Client: The target is the DUF6455 domain-containing protein from Donghicola: MSVSERYDHHAKLVANMADTLGVDLLERMQRGELDGEDLRQMVHKCTGCTSPCDCANWLDANAQGSEVAPSYCRNADTFEQMKG

The starting antibody Fv is: VH: EVKLHQSGAELVNPGASVKISCKAPGYKFTDDLSEWVKQRPGHGLEWIGEIFTDTGFANYNEKFKDKATFTADTSSNTAYMQLSSLTSDDSAVYYCAKDDFEYWGQGTTVTVSS VL: DIELTQSPSSMYASLGERVTITCKASQDIESFLNWFQQKPGKSPKTLIYHATKLGDGVPSRFSGSGSGQDYSLIISSLEFEDMGIYYCLQLMALPFTFGGGTKLELK

Predicted structure:
């Protein structure tokens, strides 16, 4: 089974955003707080983005970390719930 | 060969609705994503939106959000697009596609009578 | 929205000729670009996906190149069956958008 290039790209964006925001997705999955369906839904939301170039640039600019996601991030609320 | 089968041509009255199906039996696609495209002479090709047939999650082109509604039958891997409140501007050939547009359906012609 | 500008809009070419069609994006689309062919009355047939990868069953005379904003479709030696309209499509950002097409006719 081949992997969609686009889907894989957005999966990487979700993972990089989590890292930048200090959210450990793997640990939450190990604790049962996040399952594979939840992660799939986050990637699906990310595929609806109209600003993925801006997202990639923001991630580069904030590689040291950030307290909040950019306002256009479709997973911003989800990440905020995970931090709190 | 991979074949996407769309439902047949439609001749409908203004104000009516139509529902187009797209099925790809016997092949495992990479992400179960189905795309929808409109083609009219003089307007080129326009992306309407997409649906993940396994979950029903959909992304719409803002231009078509009040025109098109996507649904899916996960068990049969069939995607549907309903077009509502039809006008002459909706007369077009509609295509489905899968695997990042690698595979296309045969097209469904919708003709809205005057 | 990301605009895709194809050049030329139409062209004539001879059998055996090398044909190049270009697609310029209004911003970096990171190789998220497909090329497809459409013959009159027929459905689209994807030739190239992700800028350079050959689609299933597509003759090797077709190839794609480019990155960033500038992409090309190349037919190394034109055959009669290659007549039709060629489109580019970007898959980088919603909404997905198409080029205006390039009509390829036999000289």
């Amino acid at each position: 089974m081949s992997v969609s290039e686009r889907y894989d790209h957005h999966a990487k964006l979700v993972a990089n955003m989590a890292d930048t925001l200090g959210v450990d997705l793997l640990e939450r999955m190990q604790r049962g707080e996040l399952d594979g369906e939840d992660l799939r839904q986050m990637v699906h939301k990310c595929t609806g983005c109209t600003s993925p170039c801006d997202c990639a640039n923001w991630l580069d600019a904030n590689a040291q970390g950030s307290e909040v996601a950019p306002s256009y991030c479709r997973n911003a609320d989800t990440f905020e719930q995970m931090k709190g | 060969e991979v074949k996407l089968h769309q439902s047949g041509a439609e001749l409908v009255n203004p104000g009516a609705s139509v529902k187009i199906s797209c099925k790809a039996p016997g092949y495992k696609f990479t992400d179960d994503l189905s795309e929808w495209v409109k083609q009219r002479p003089g307007h080129g090709l326009e992306w309407i939106g997409e649906i993940f047939t396994d979950t029903g999650f959909a992304n719409y082109n803002e231009k078509f959000k009040d025109k098109a509604t996507f649904t899916a039958d996960t068990s049969s891997n069939t995607a549907y697009m309903q077009l509502s409140s039809l006008t002459s501007d909706d007369s077009a050939v509609y295509y489905c596609a899968k695997d990042d547009f690698e595979y296309w359906g045969q097209g469904t012609t919708v003709t809205v009578s005057s | 929205d990301i605009e895709l500008t194809q050049s030329p809009s139409s062209m004539y070419a001879s059998l055996g000729e090398r044909v190049t069609i270009t697609c310029k994006a209004s911003q970096d689309i990171e190789s998220f670009l497909n090329w497809f062919q459409q013959k009159p009355g027929k459905s689209p047939k994807t030739l190239i996906y992700h800028a350079t990868k050959l689609g299933d069953g597509v003759p090797s005379r077709f190839s794609g190149s480019g990155s960033g904003q500038d992409y090309s479709l190349i037919i190394s030696s034109l055959e009669f069956e290659d007549m039709g309209i060629y489109y580019c499509l970007q898959l980088m950002a919603l909404p997905f958008t198409f080029g205006g097409g390039t009509k390829l006719e036999l000289k």

Consultant: Nothing here has been measured; all structures and effects on binding are a model's predictions.

Client: Numbering each chain sequentially, with H: for heavy, L: for light and no prefix for the target, what does L:Leu94Val do?

Consultant: It gives a better predicted binder and becomes the parent sequence. This CDR-L3 residue still packs against Gly48 and adds a backbone-to-backbone hydrogen bond with Cys49. The shorter side chain may let the backbones approach.

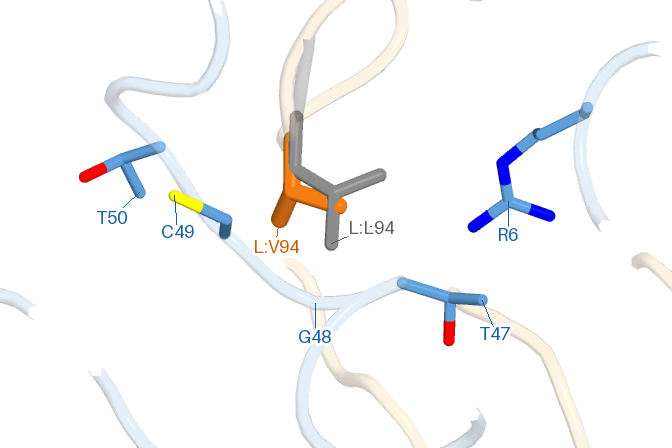
L:Leu94Val near Gly48 and Cys49, with the old side chain gray, the new one orange and target residues blue. The close-ups each come from a single predicted structure, whose polar contacts are dashed; only those that persist from model to model count as bonds in the text.

Client: And H:Leu33Met, in CDR-H1?

Consultant: Predicted affinity is about the same, so leucine stays. Leucine grazes Arg6, and methionine only brushes Ser4 and Arg6. Elsewhere, H:Thr55 gains contact with Gln41 while H:Phe52 loses Tyr7.

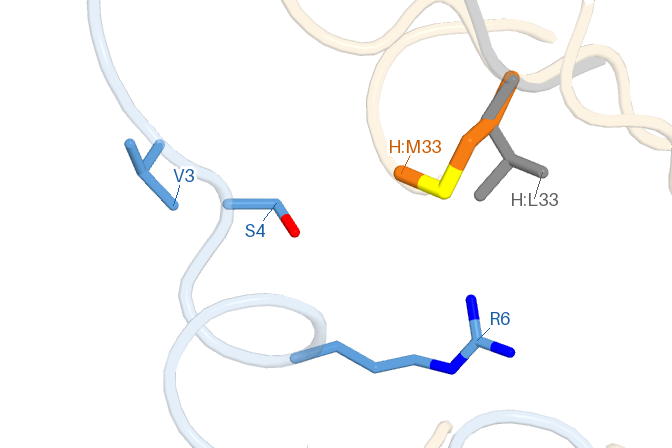
H:Leu33Met beside Ser4 and Arg6.

Client: What about H:Glu50Asp with L:Val94Gln?

Consultant: That mutant underperforms in silico and is dropped. Glutamine keeps valine's contacts and adds a hydrogen bond to the Thr47 backbone. In CDR-H2, however, the shorter aspartate loses the Arg6 salt bridge, and H:Asn59 loses its bond to Thr47. The missing bridge is a likely cause, though neither mutation is isolated.

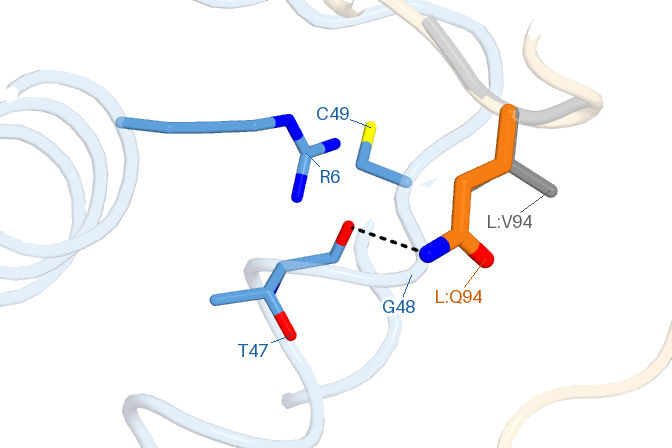
L:Val94Gln with Thr47, Gly48 and Cys49.

Client: How does L:His50Tyr fare?

Consultant: It is neutral in silico and not kept. Either ring in CDR-L2 rests against Glu5.

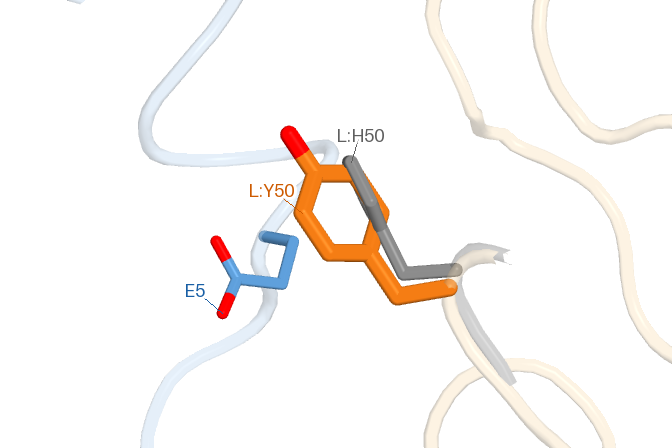
L:His50Tyr next to Glu5.

Client: And H:Asp54Met?

Consultant: Predicted affinity hardly moves, so the parent sequence stands. Methionine gives up a CDR-H2 salt bridge to Arg40 and makes no lasting contact, suggesting that this bridge is dispensable.

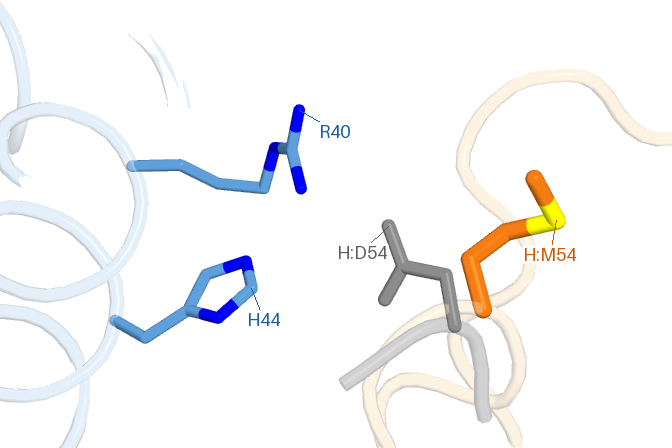
H:Asp54Met with Arg40 and His44.

Client: Suppose H:Leu33Phe, H:Asn59Trp and H:Glu102Gly come together?

Consultant: They are expected to reduce affinity and are discarded. Phenylalanine reaches Ser4 and Tyr7, while H:Phe52 loses Tyr7. Tryptophan trades asparagine's hydrogen bonds to Thr47 and Arg74 for one to the His44 backbone, plus packing against Lys45 and Arg74. Neither H:Glu102 nor its replacement holds the target. Added bulk may compensate poorly for lost polar bonds.

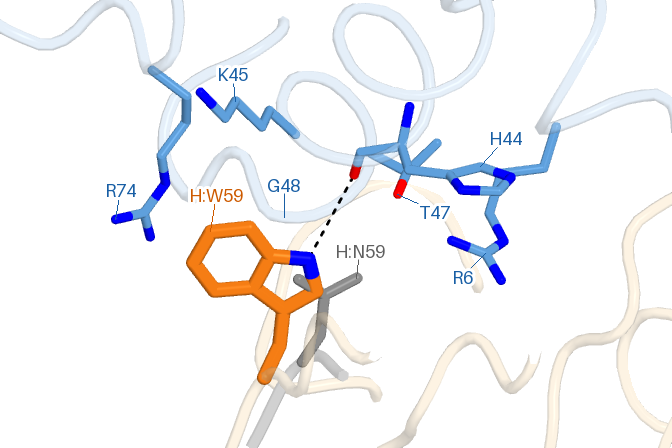
H:Asn59Trp among His44, Lys45, Thr47 and Arg74.

Client: What does H:Asp54Pro do?

Consultant: It makes a poorer predicted binder, so aspartate stays. Proline only skims Glu37 and Arg40. Methionine also loses the salt bridge, without penalty, so proline's rigid backbone probably distorts the loop. Consistent with that, H:Phe52 leaves Tyr7 and Thr47 for Arg40, and H:Thr55 stops packing against His44.

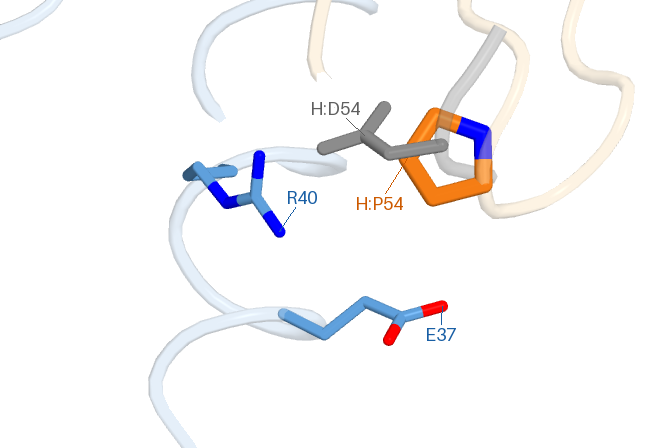
H:Asp54Pro near Glu37 and Arg40, with the old binder overlaid on the new pose.

Client: And H:Thr30Ile with L:Asp56Thr?

Consultant: Little change in affinity is expected, and neither is retained. Isoleucine gives CDR-H1 a Val3 contact that threonine lacks, with no evident benefit. The CDR-L2 position makes no stable contact before or after.

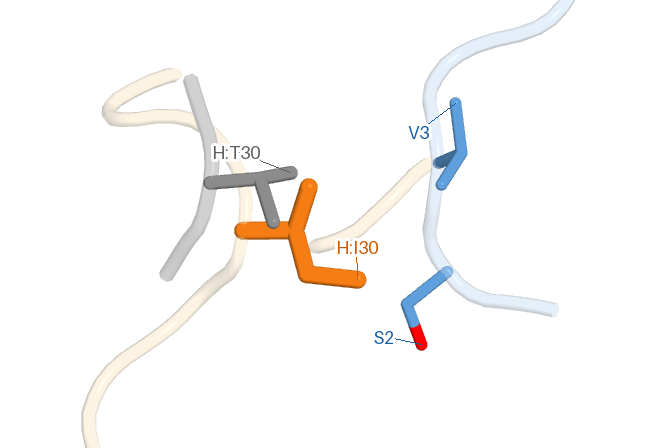
H:Thr30Ile beside Ser2 and Val3.

Client: What about L:Asp56Val alone?

Consultant: It roughly ties with the parent sequence in silico and is set aside. Neither residue engages the target, which probably explains why.

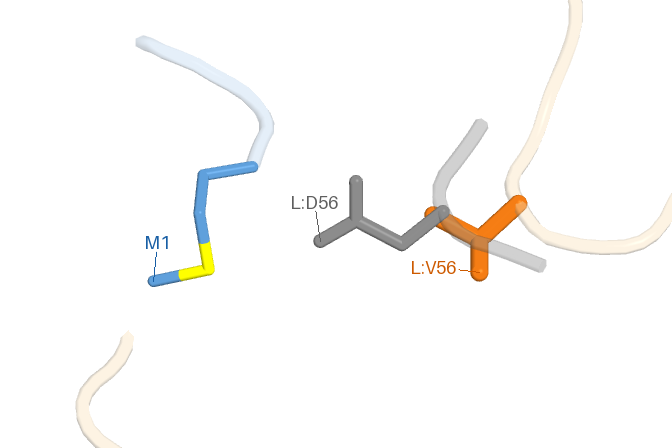
L:Asp56Val shown with Met1.

Client: How about H:Phe52Asn, L:Phe32Arg and L:Val94Gly?

Consultant: Predicted affinity is far lower, and the mutant is rejected. It cannot be placed reliably on the target, so its contacts are unknown. It removes the H:Phe52 ring from Tyr7, His44 and Thr47, the L:Phe32 ring from Glu5, Arg6 and His9, and valine from Gly48. Losing so much packing plausibly undermines the interface.

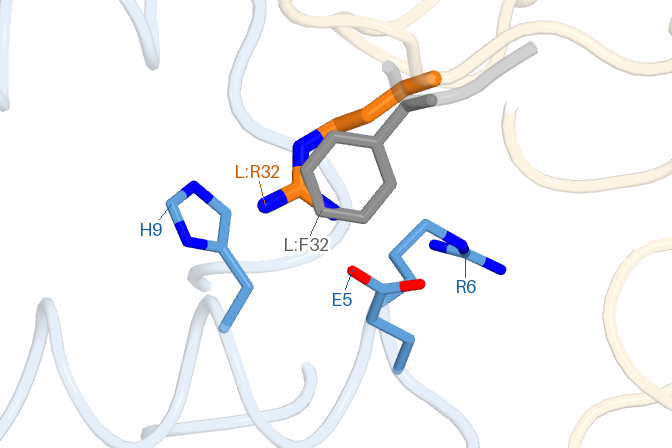
L:Phe32Arg with Glu5, Arg6 and His9.

Client: And H:Asp31Val, H:Thr55Glu and H:Asp100Glu?

Consultant: This mutant outperforms in silico and becomes the parent sequence. In CDR-H3, H:Asp100 merely grazes Arg6, whereas the longer glutamate packs against Ser4 and Arg6 and hydrogen-bonds to Ser4 and the backbone of Glu5 and Arg6. These lie at a helix's start, where exposed backbone amides suit a carboxylate.

H:Val31 adds packing against Ser4 and Tyr7 where aspartate has none. H:Glu55 swaps a His44 hydrogen bond for an Arg40 salt bridge, although it approaches the like-charged Glu37. H:Glu102 also gains a bond to Ser2. No single mutation can be credited.

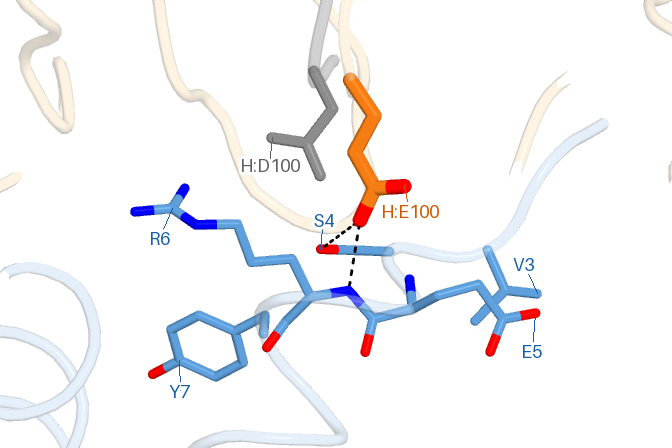
H:Asp100Glu beside Ser4, Glu5 and Arg6.

Client: What happens with H:Thr30Asp, L:Phe32Pro and L:Leu91Arg?

Consultant: They are expected to hurt and are not kept. Proline loses the CDR-L1 ring's contacts with Glu5, Arg6 and His9. Aspartate makes no stable contact, and arginine brushes Met1 instead of Arg6. Heavy-chain packing against Tyr7 and the H:Glu100 bond to the Arg6 backbone also disappear, suggesting a wider shift.

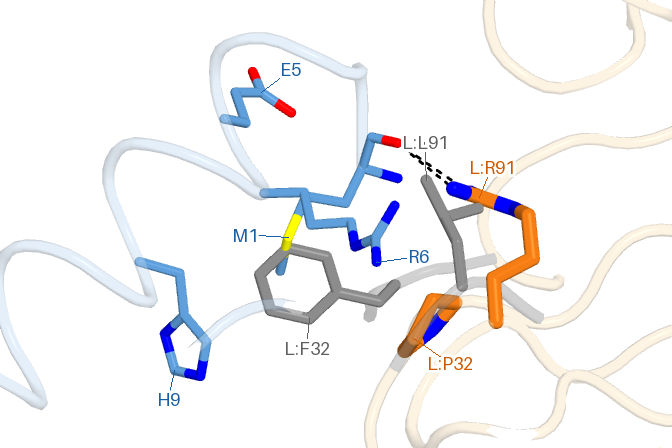
L:Phe32Pro and L:Leu91Arg with Met1, Glu5, Arg6 and His9.

Client: And H:Thr30Phe, L:Phe32Tyr and L:Met92Phe?

Consultant: Predicted affinity is lower, so the parent sequence stays. Tyrosine keeps the ring's packing and adds a hydrogen bond to the Glu5 backbone. L:Phe92 retains Pro52 and Cys53 and adds His9, while H:Phe30 only skims Ser2. These contacts do not explain the decline.

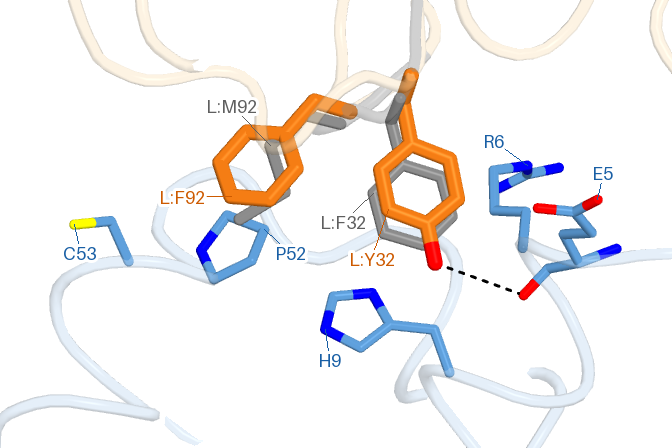
L:Phe32Tyr and L:Met92Phe near Glu5, His9, Pro52 and Cys53.

Client: What of H:Phe52Trp, H:Glu102Asp and L:Leu91Val?

Consultant: The result is a comparable predicted binder, which is not adopted. Tryptophan preserves the ring's packing and hydrogen-bonds to Thr47. Aspartate exchanges the Ser2 bond for contact with Met1, and valine, like leucine, hardly reaches Arg6. H:Val31 loses Tyr7 and H:Glu100 its Arg6 backbone bond, so gains and losses may cancel.

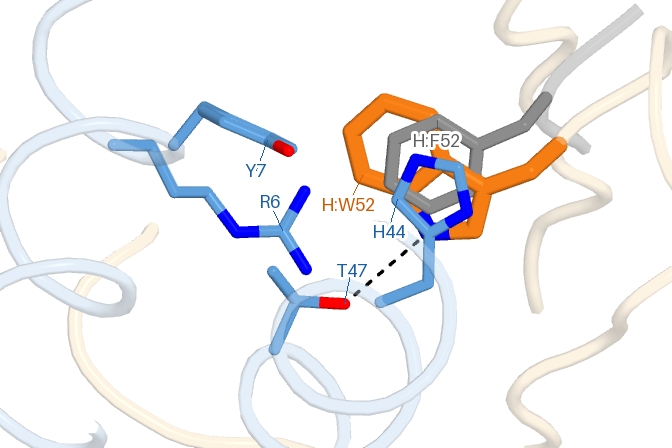
H:Phe52Trp among Tyr7, His44 and Thr47.

Client: And H:Phe52Leu with L:Lys53Arg?

Consultant: The pair underperforms in silico and is dropped. Arginine maintains the CDR-L2 salt bridge to Glu5, but leucine holds only His44, losing Tyr7 and Thr47. H:Val31 and H:Glu55 lose packing too. This site may need a broad aromatic face.

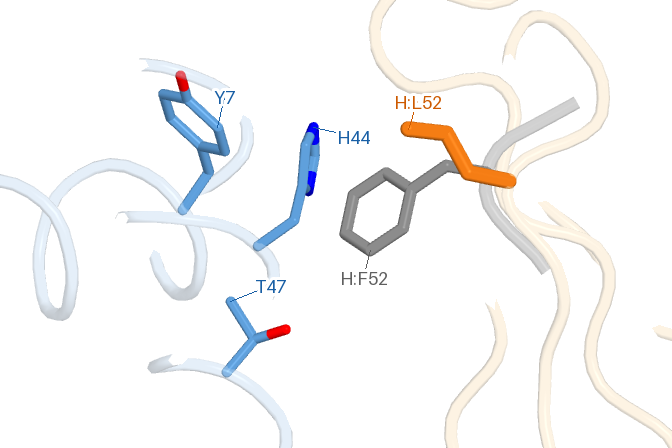
H:Phe52Leu with Tyr7, His44 and Thr47.

Client: How do H:Glu50Leu and L:Phe96Ile fare?

Consultant: They are expected to reduce affinity sharply, and neither is kept. H:Glu50 forms a salt bridge with Arg6 and L:Phe96 packs against it, whereas both replacements scarcely reach it. H:Glu35 picks up a bridge to Arg6, apparently an inadequate substitute for that pairing of acid and ring.

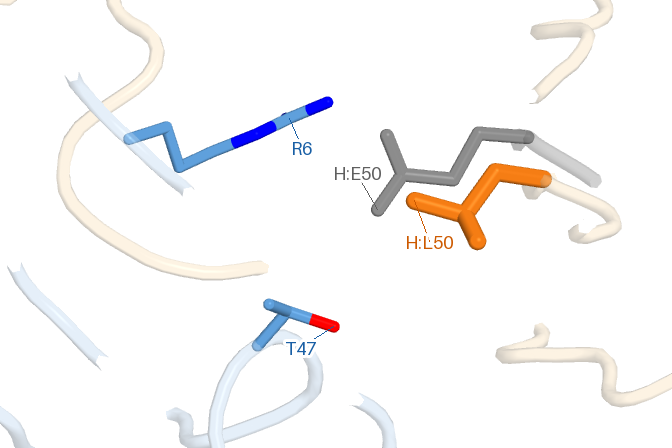
H:Glu50Leu beside Arg6 and Thr47.

Client: And H:Leu33Ile with L:Ala93Pro?

Consultant: Predicted affinity is far higher, and both are carried forward. Their own contacts do not explain it: isoleucine still grazes Arg6, and proline, like alanine, lies against Pro52. Elsewhere, L:His50 gains a hydrogen bond to Glu5, L:Asp28 reaches Cys53, L:Met92 trades Cys53 for Arg6, and H:Phe57 loses Lys45. Proline may stiffen CDR-L3 in a useful shape, but its effect cannot be separated from isoleucine's.

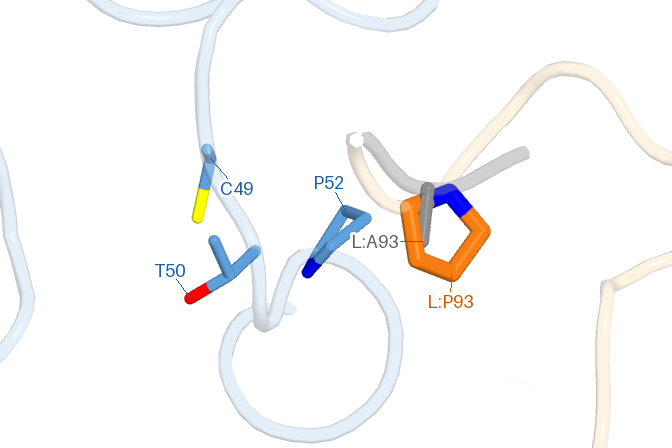
L:Ala93Pro near Cys49, Thr50 and Pro52.

Client: Which design is best overall?

Consultant: That last mutant, a far better predicted binder than the start. It carries H:Asp31Val, H:Leu33Ile, H:Thr55Glu, H:Asp100Glu, L:Ala93Pro and L:Leu94Val: VH: EVKLHQSGAELVNPGASVKISCKAPGYKFTVDISEWVKQRPGHGLEWIGEIFTDEGFANYNEKFKDKATFTADTSSNTAYMQLSSLTSDDSAVYYCAKDEFEYWGQGTTVTVSS VL: DIELTQSPSSMYASLGERVTITCKASQDIESFLNWFQQKPGKSPKTLIYHATKLGDGVPSRFSGSGSGQDYSLIISSLEFEDMGIYYCLQLMPVPFTFGGGTKLELK

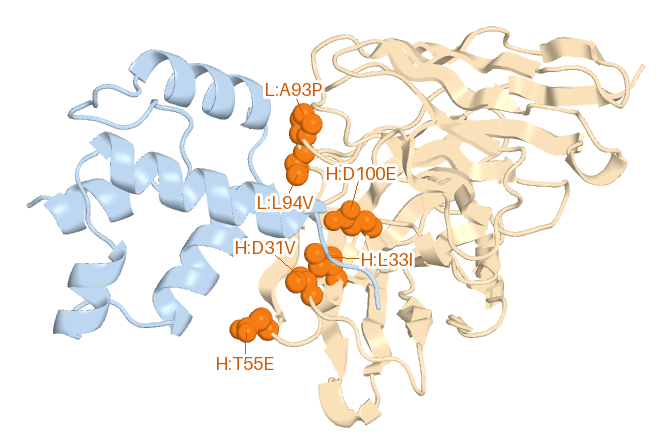
The final complex, with the target pale blue, the binder pale orange and side chains that differ from the start as orange spheres.

Client: What does this target want from a binder?

Consultant: The predictions favor long acidic side chains around Ser4 to Arg6: H:Glu50 for the arginine's charge and H:Glu100 for the helix's start. They favor aromatic packing from L:Phe96 against Arg6, L:Phe32 across Glu5, Arg6 and His9, and H:Phe52 against Tyr7, His44 and Thr47, where tryptophan seems tolerated. Compact L:Val94 suits Gly48 and Cys49. H:Val31 and H:Glu55 are supported only together with H:Glu100, and L:Pro93 only with H:Ile33.

They disfavor proline in place of H:Asp54 and, judging from combined mutations, shortening or neutralizing H:Glu50 or stripping out those rings. Adding bulky aromatics for extra contacts brings no predicted gain.